Tuning a nanobody against a bacterial HxlR-family regulator

A helix-borne phenylalanine is the landmark of this site on the target, a bacterial transcriptional regulator of the HxlR family. The starting nanobody meets it from two directions, with CDR1 hydrogen bonding to its backbone and CDR3 packing against it. The structures here, like every stated effect on binding, come from computation rather than experiment.

The target sequence is: MATQQKSLCPINLALEVFGDRWSLLIVRDMMFAGKRHFREFLQSEEGISSNILTERLGKLVECGVLGKTDDPTHKQKAIYSLTPMGIDLLPVVTQIGIWGRKHTAATKASGAPAAALEKGGPPLQKKMRASLRKAHLGRADTA

The starting nanobody is: QVQLVESGGGLVQPGRSLRLSCAASGYLSNILWMAWYRQAPGKQRELVASILLDEFTYYADSVKGRFTISRDNGKNTVYLQMNSLKPEDTAVYYCNVFNSRYWGQGTQVTVSS

Predicted structure:
Amino acid sequence: MATQQKSLCPINLALEVFGDRWSLLIVRDMMFAGKRHFREFLQSEEGISSNILTERLGKLVECGVLGKTDDPTHKQKAIYSLTPMGIDLLPVVTQIGIWGRKHTAATKASGAPAAALEKGGPPLQKKMRASLRKAHLGRADTA
Amino acid sequence: QVQLVESGGGLVQPGRSLRLSCAASGYLSNILWMAWYRQAPGKQRELVASILLDEFTYYADSVKGRFTISRDNGKNTVYLQMNSLKPEDTAVYYCNVFNSRYWGQGTQVTVSS
Repeated sequence: MATQQKSLCPINLALEVFGDRWSLLIVRDMMFAGKRHFREFLQSEEGISSNILTERLGKLVECGVLGKTDDPTHKQKAIYSLTPMGIDLLPVVTQIGIWGRKHTAATKASGAPAAALEKGGPPLQKKMRASLRKAHLGRADTA
Repeated sequence: QVQLVESGGGLVQPGRSLRLSCAASGYLSNILWMAWYRQAPGKQRELVASILLDEFTYYADSVKGRFTISRDNGKNTVYLQMNSLKPEDTAVYYCNVFNSRYWGQGTQVTVSS
């Protein structure tokens, strides 16, 4: 049953999409590590379980952040892609990383990608968005 | 499968240069962030250099001005040019991508007179 009174605050609505522990980490891995397959996502340092990963990928597809293309010859090699909605999370992932670098126990080494994103600013964001659009929306090398 | 294969290491005298290469295969799209790490005997693995896209770089203080990271656009291949090598640079060098537990075998760099 839907809630009788739902906050229409855009922050609340966004958190209903990606406000769990894992959704933005999956998006992060797609953006920075090029991960597209289930087995690749399992390799994260945070150690997501296969059960949680299955559920989170399913929800991200259902809500439109990701698309999924099945490999007709390898059922376990389904390919996940960012949609335009998913690519629009790039600034969100960026700002979370910048905040985390400044305010948490991140080391100089672990914070290096966030520092690079902050230093590169909007010009870097444009280049990254273009790269992601080409890889996920344009000539994605999926059969 | 995802694979990381490092090459280009060797035994060299102080002051000499080496160029390391790393190929990351098994990825469907270009990896945005790639890096070189090193691990000397008895020490923890440390980040040496990283590159975001083909132009935004980071270097550890111990290698600034001597090492240069670069990559081929459109390929998941990263390079480390190591100039003015010192005995302190002796280590196994590994490449990696963002937040991956997967490591290759690495390539040994030994700098000794």

Numbering runs sequentially along each chain, not by an antibody scheme. Every substitution is in the nanobody, and each design is compared with the parent sequence, meaning the best one so far.

Leu28→Ile, in CDR1, is predicted to be beneficial. The leucine lies against target Arg36, His37 and Ile79, and isoleucine keeps the first and last of these. Meanwhile nanobody Leu32 picks up target Met31 and nanobody Trp33 picks up target Phe32, so the branch near the backbone may help seat the whole loop. Ile28 joins the parent sequence.

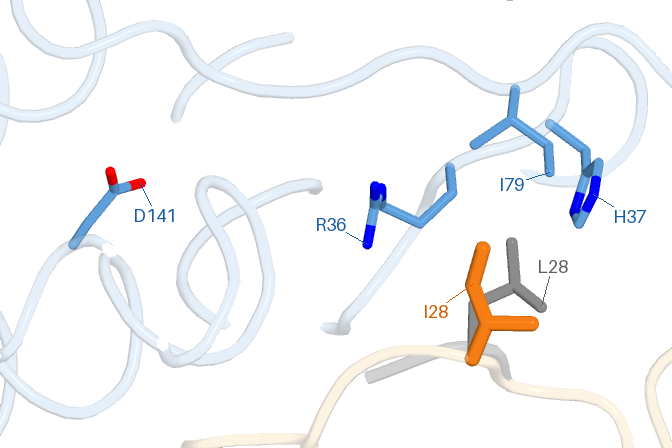
Leu28→Ile beside target Arg36, His37 and Ile79, with the old side chain in gray, the new one in orange and target residues in blue. Only one of the repeated predictions is pictured each time, with dashes for its possible hydrogen bonds; a bond that most other predictions lack is treated as absent in the text.

Phe56→Asp, in CDR2, gives a predicted loss. The ring rests on a helical surface formed by target Ala116, Lys119, Gly120 and Leu124, whereas aspartate makes no lasting contact. A glycine leaves a flat patch on a helix that a ring can cover, and a short carboxylate is probably a poor replacement even with a lysine nearby. Phe56 stays.

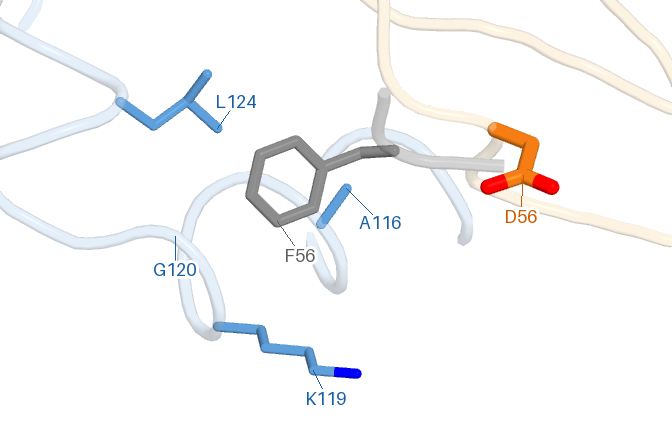
Phe56→Asp with target Ala116, Lys119, Gly120 and Leu124.

Arg101→Lys, in CDR3, is predicted to be deleterious. Arginine hydrogen bonds to the backbone of target Leu42 and Ser44, and its own main chain pairs with target Gln43. Lysine loses all of these bonds and only packs against target Ser44 and Glu45. Since the charge is unchanged, what counts is probably the guanidinium group, which can donate to several carbonyls at once. The arginine is retained.

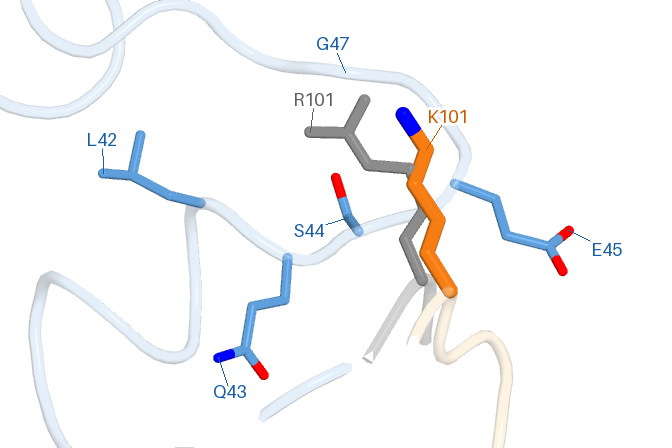
Arg101→Lys with target Leu42, Gln43, Ser44 and Glu45.

Phe56→Tyr brings a predicted gain. Tyrosine still covers target Gly120 and Leu124, though it gives up target Ala116 and Lys119 and forms no new hydrogen bond, so the contacts do not explain the improvement. Perhaps the hydroxyl suits a partly exposed edge while the ring preserves the packing that aspartate lacks. Tyr56 is carried forward.

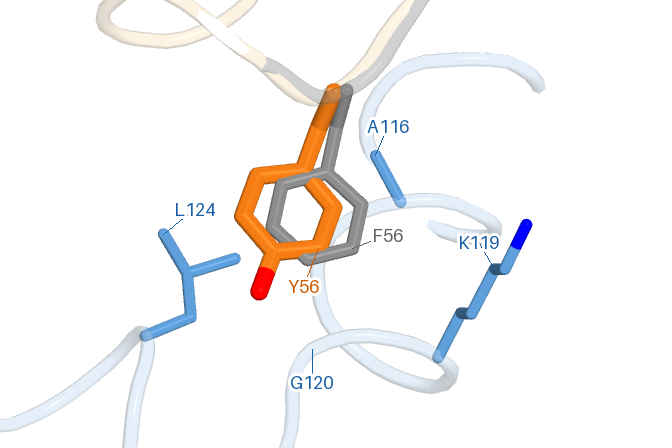
Phe56→Tyr with target Ala116, Lys119, Gly120 and Leu124.

Trp33→Tyr, in CDR1, is predicted to be neutral. Both residues pack against target Phe32 and Pro113, and both make a main-chain hydrogen bond with that phenylalanine. One aromatic ring seems sufficient, and the hydrogen bond needs no particular side chain. The parent sequence keeps Trp33.

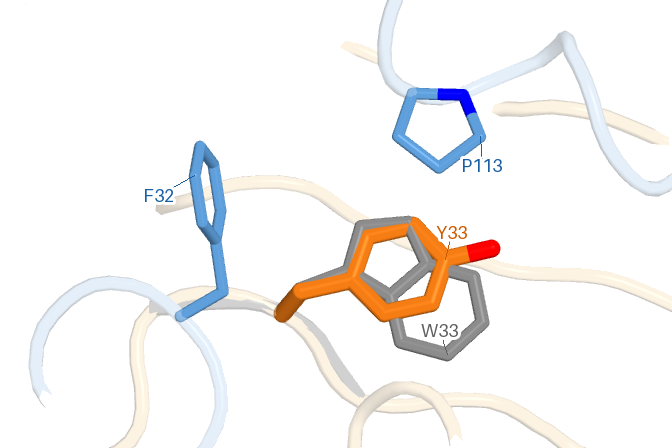
Trp33→Tyr with target Phe32 and Pro113.

With Leu53→Phe, in CDR2, the prediction is a loss. Leucine sits against target Leu124, Lys127 and Met128. Phenylalanine keeps all three and adds target Ser131, while nanobody Asp54 gains a salt bridge to target Lys127. However, nanobody Leu32 loses target Leu132 and nanobody Leu52 loses target Met128, suggesting that the ring wins its contacts by displacing its neighbors. Leu53 remains.

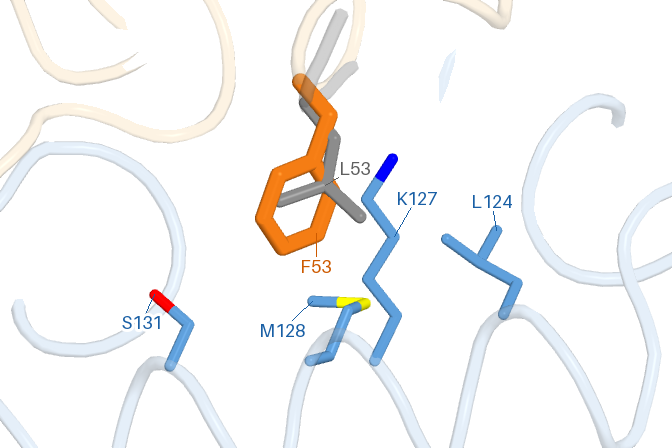
Leu53→Phe with target Leu124, Lys127, Met128 and Ser131.

Phe98→Leu, in CDR3, is predicted to be beneficial. Old and new side chains touch the same target residues, Arg28, Phe32 and Pro113, so the contacts alone offer no reason. One possibility is that the smaller, more adaptable leucine fits between them with less strain. The parent sequence now carries Ile28/Tyr56/Leu98.

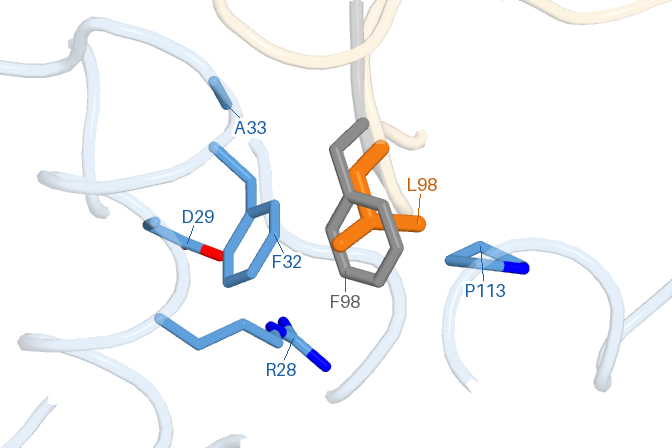
Phe98→Leu with target Arg28, Phe32 and Pro113.

Tyr27→Val, in CDR1, produces a large predicted loss. Tyrosine packs onto target Gly34, which valine only grazes. A glycine has no side chain to offer, so the nanobody presumably has to supply the reach and a flat face. The ring may also support the shape of CDR1, which would help explain such a cost for one contact. Tyr27 is kept.

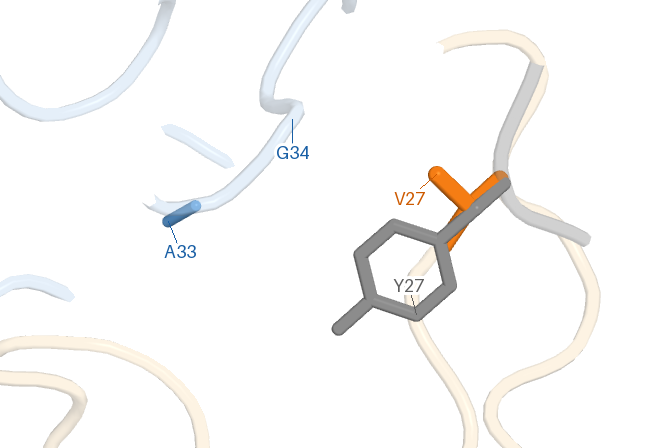
Tyr27→Val with target Ala33 and Gly34.

Asn99→His, in CDR3, is predicted to be deleterious. Asparagine packs against target Arg28 and Glu45 and pairs its main chain with the glutamate. Histidine keeps that pairing, adds a further hydrogen bond to target Glu45 and touches target Ser110, but it loses target Arg28. Farther away, nanobody Leu53 lets go of target Met128. The bulkier ring may shift the fit enough to outweigh its extra bond, and Asn99 stays.

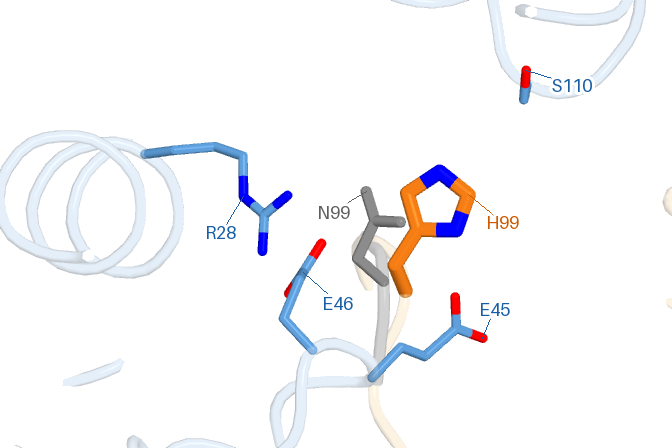
Asn99→His with target Arg28, Glu45, Glu46 and Ser110.

For Leu98→Val, the predicted loss is large. Where leucine packs against target Arg28, Phe32 and Pro113, valine just brushes target Ala33 and Pro113. CDR1 changes too: nanobody Ile28 and Ser29 lose target Arg36, while nanobody Asn30 finds target Ser131 and Ala135. Valine appears too short to fill the space, which may let the nanobody settle differently. Leu98 is retained.

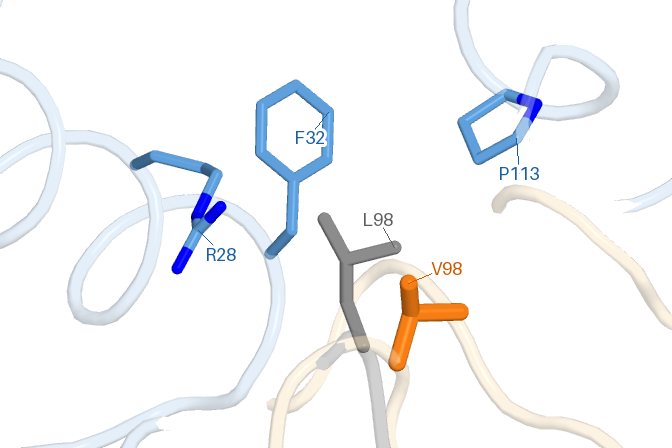
Leu98→Val with target Arg28, Phe32 and Pro113.

Trp33→Tyr, this time in the parent sequence containing Leu98, is again predicted to be neutral. The packing on target Phe32 and Pro113 and the main-chain hydrogen bond all persist. Nanobody positions 33 and 98 share those two partners, yet the smaller residue at 98 creates no evident preference between the two aromatics. Trp33 stays in place.

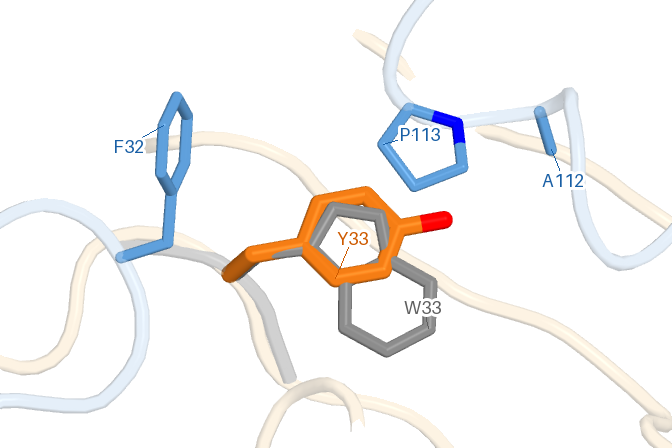
Trp33→Tyr with target Phe32, Ala112 and Pro113.

Leu32→Val, in CDR1, is predicted to be strongly deleterious. The nanobody leucine spans target Met31, Met128 and Leu132, linking helices that lie far apart in sequence. Valine keeps target Met31 and the main-chain bond to target Phe32, and now packs on that residue, but it misses target Met128 and Leu132. Nanobody Trp33 also loses its packing on target Phe32. Reach into this hydrophobic cluster seems to be what matters, and the leucine is kept.

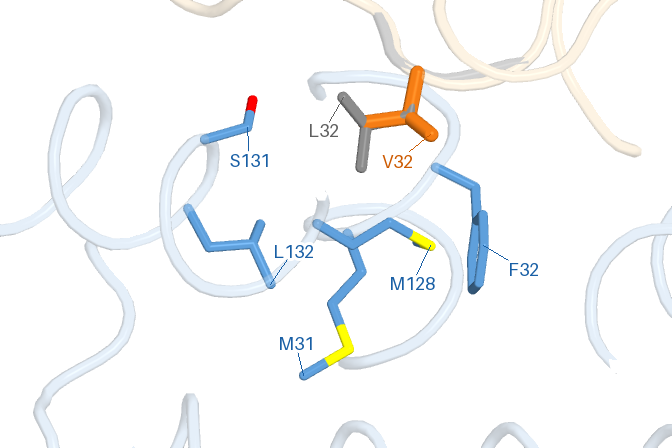
Leu32→Val with target Met31, Phe32, Met128 and Leu132.

Leu98→Ile leads to a large predicted loss. Isoleucine holds on to target Phe32 and Pro113 but exchanges target Arg28 for Ala33. It is an isomer of leucine, so size cannot be the whole story. Both valine and isoleucine branch at the beta carbon and miss target Arg28, whereas leucine and phenylalanine branch farther out and reach it. Shape is the likely discriminator, and Leu98 remains.

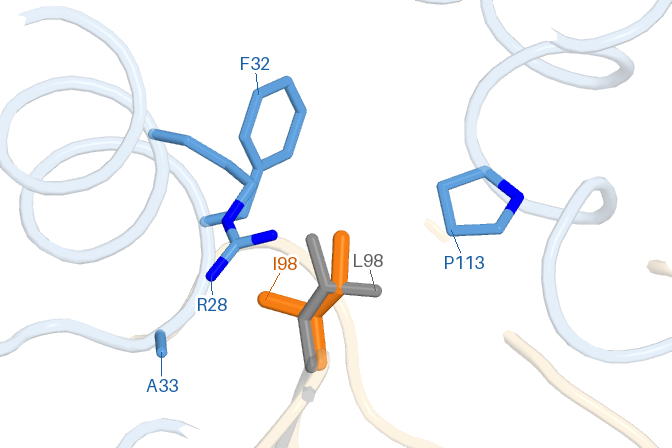
Leu98→Ile with target Arg28, Phe32, Ala33 and Pro113.

Leu53→Trp is predicted to be strongly deleterious. Like phenylalanine, tryptophan adds target Ser131 to the existing contacts with target Leu124, Lys127 and Met128, and here nanobody Trp33 loses its packing on target Phe32. The penalty grows with ring size, which is consistent with crowding against this helix. The parent sequence keeps Leu53.

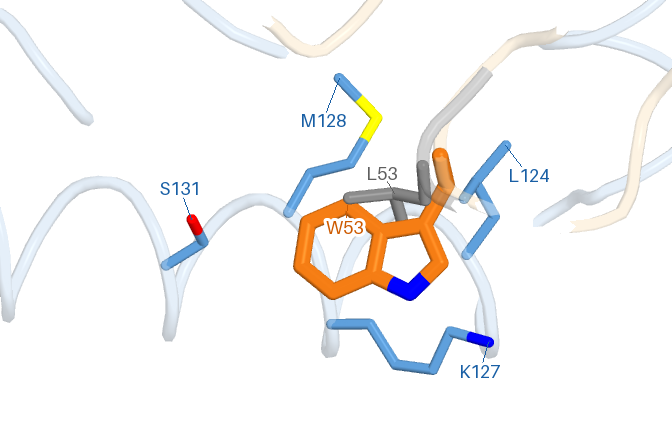
Leu53→Trp with target Leu124, Lys127, Met128 and Ser131.

Ser50→Arg, in CDR2, gives a large predicted loss. Serine makes only glancing contact with target Ala112. The arginine design yields no reliable model of the complex, so its contacts cannot be read. A long, charged side chain may simply have no room opposite this small, nonpolar part of the target. Ser50 is retained.

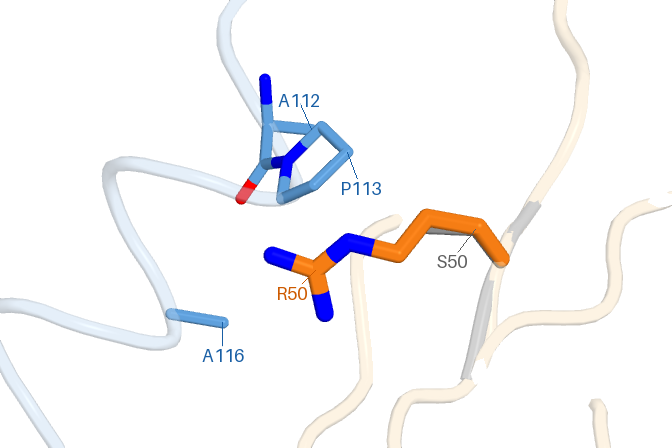
Ser50→Arg overlaid on the pose of the parent sequence, with target Ala112, Pro113 and Ala116.

Val97→Ile, in CDR3, is predicted to be strongly deleterious. Both side chains pack on target Ala33, and the contacts leave the result unexplained. The additional carbon could overfill a tight spot or disturb the base of the loop, but that is conjecture. Val97 stays.

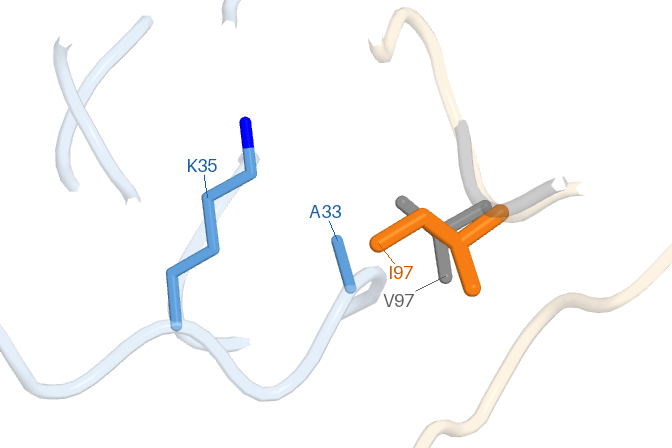
Val97→Ile with target Ala33 and Lys35.

Tyr102→Thr, in CDR3, results in a predicted loss. Tyrosine packs against target Gln43, and threonine replaces that packing with a hydrogen bond. Elsewhere, nanobody Val2 loses target Glu40, and nanobody Lys64 comes close to the like charge of target Lys108. A hydrogen bond that must compete with water probably repays less than the ring's broad contact. Tyr102 is kept.

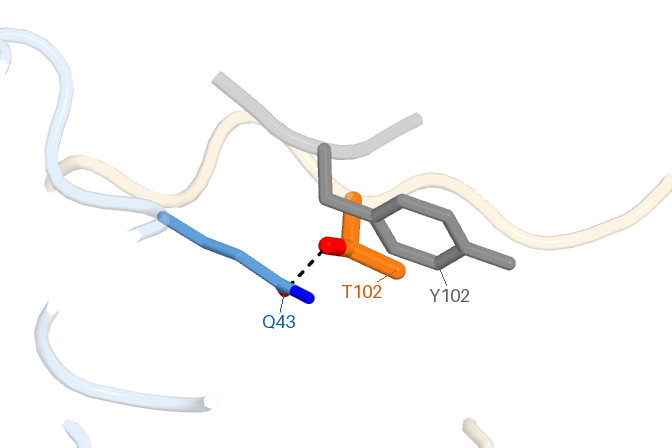
Tyr102→Thr with target Gln43.

The best design overall is Leu28→Ile/Phe56→Tyr/Phe98→Leu, which shows a large predicted gain over the start and has a confidently modelled interface.

Its sequence is: QVQLVESGGGLVQPGRSLRLSCAASGYISNILWMAWYRQAPGKQRELVASILLDEYTYYADSVKGRFTISRDNGKNTVYLQMNSLKPEDTAVYYCNVLNSRYWGQGTQVTVSS

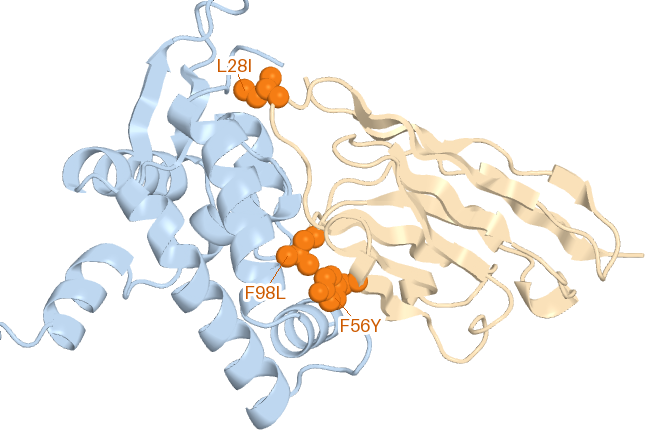
The final complex, with the target in pale blue, the nanobody in pale orange and the side chains that differ from the start as orange spheres.

The predictions favor a binder built around target Phe32, with main-chain hydrogen bonds from nanobody positions 32 and 33 and closely fitted hydrophobic side chains. They favor leucine at 32 to reach target Met128 and Leu132, tryptophan or tyrosine at 33, and leucine at 98 between target Arg28, Phe32 and Pro113. Around that core, they prefer isoleucine at 28, leucine at 53, and tyrosine at 27 and 56, where the rings cover target glycines. On the polar side, they favor asparagine at 99, arginine at 101 to bond with the target backbone, and tyrosine at 102 against target Gln43.

The changes they disfavor are beta-branching at 98, shorter side chains at 27 and 32, aromatic bulk at 53, and enlargement at 50, 97 or 99. Aspartate at 56, lysine at 101 and threonine at 102 also fare worse. In these models, an added contact or hydrogen bond is no guarantee of improvement, especially when existing packing is lost to make it.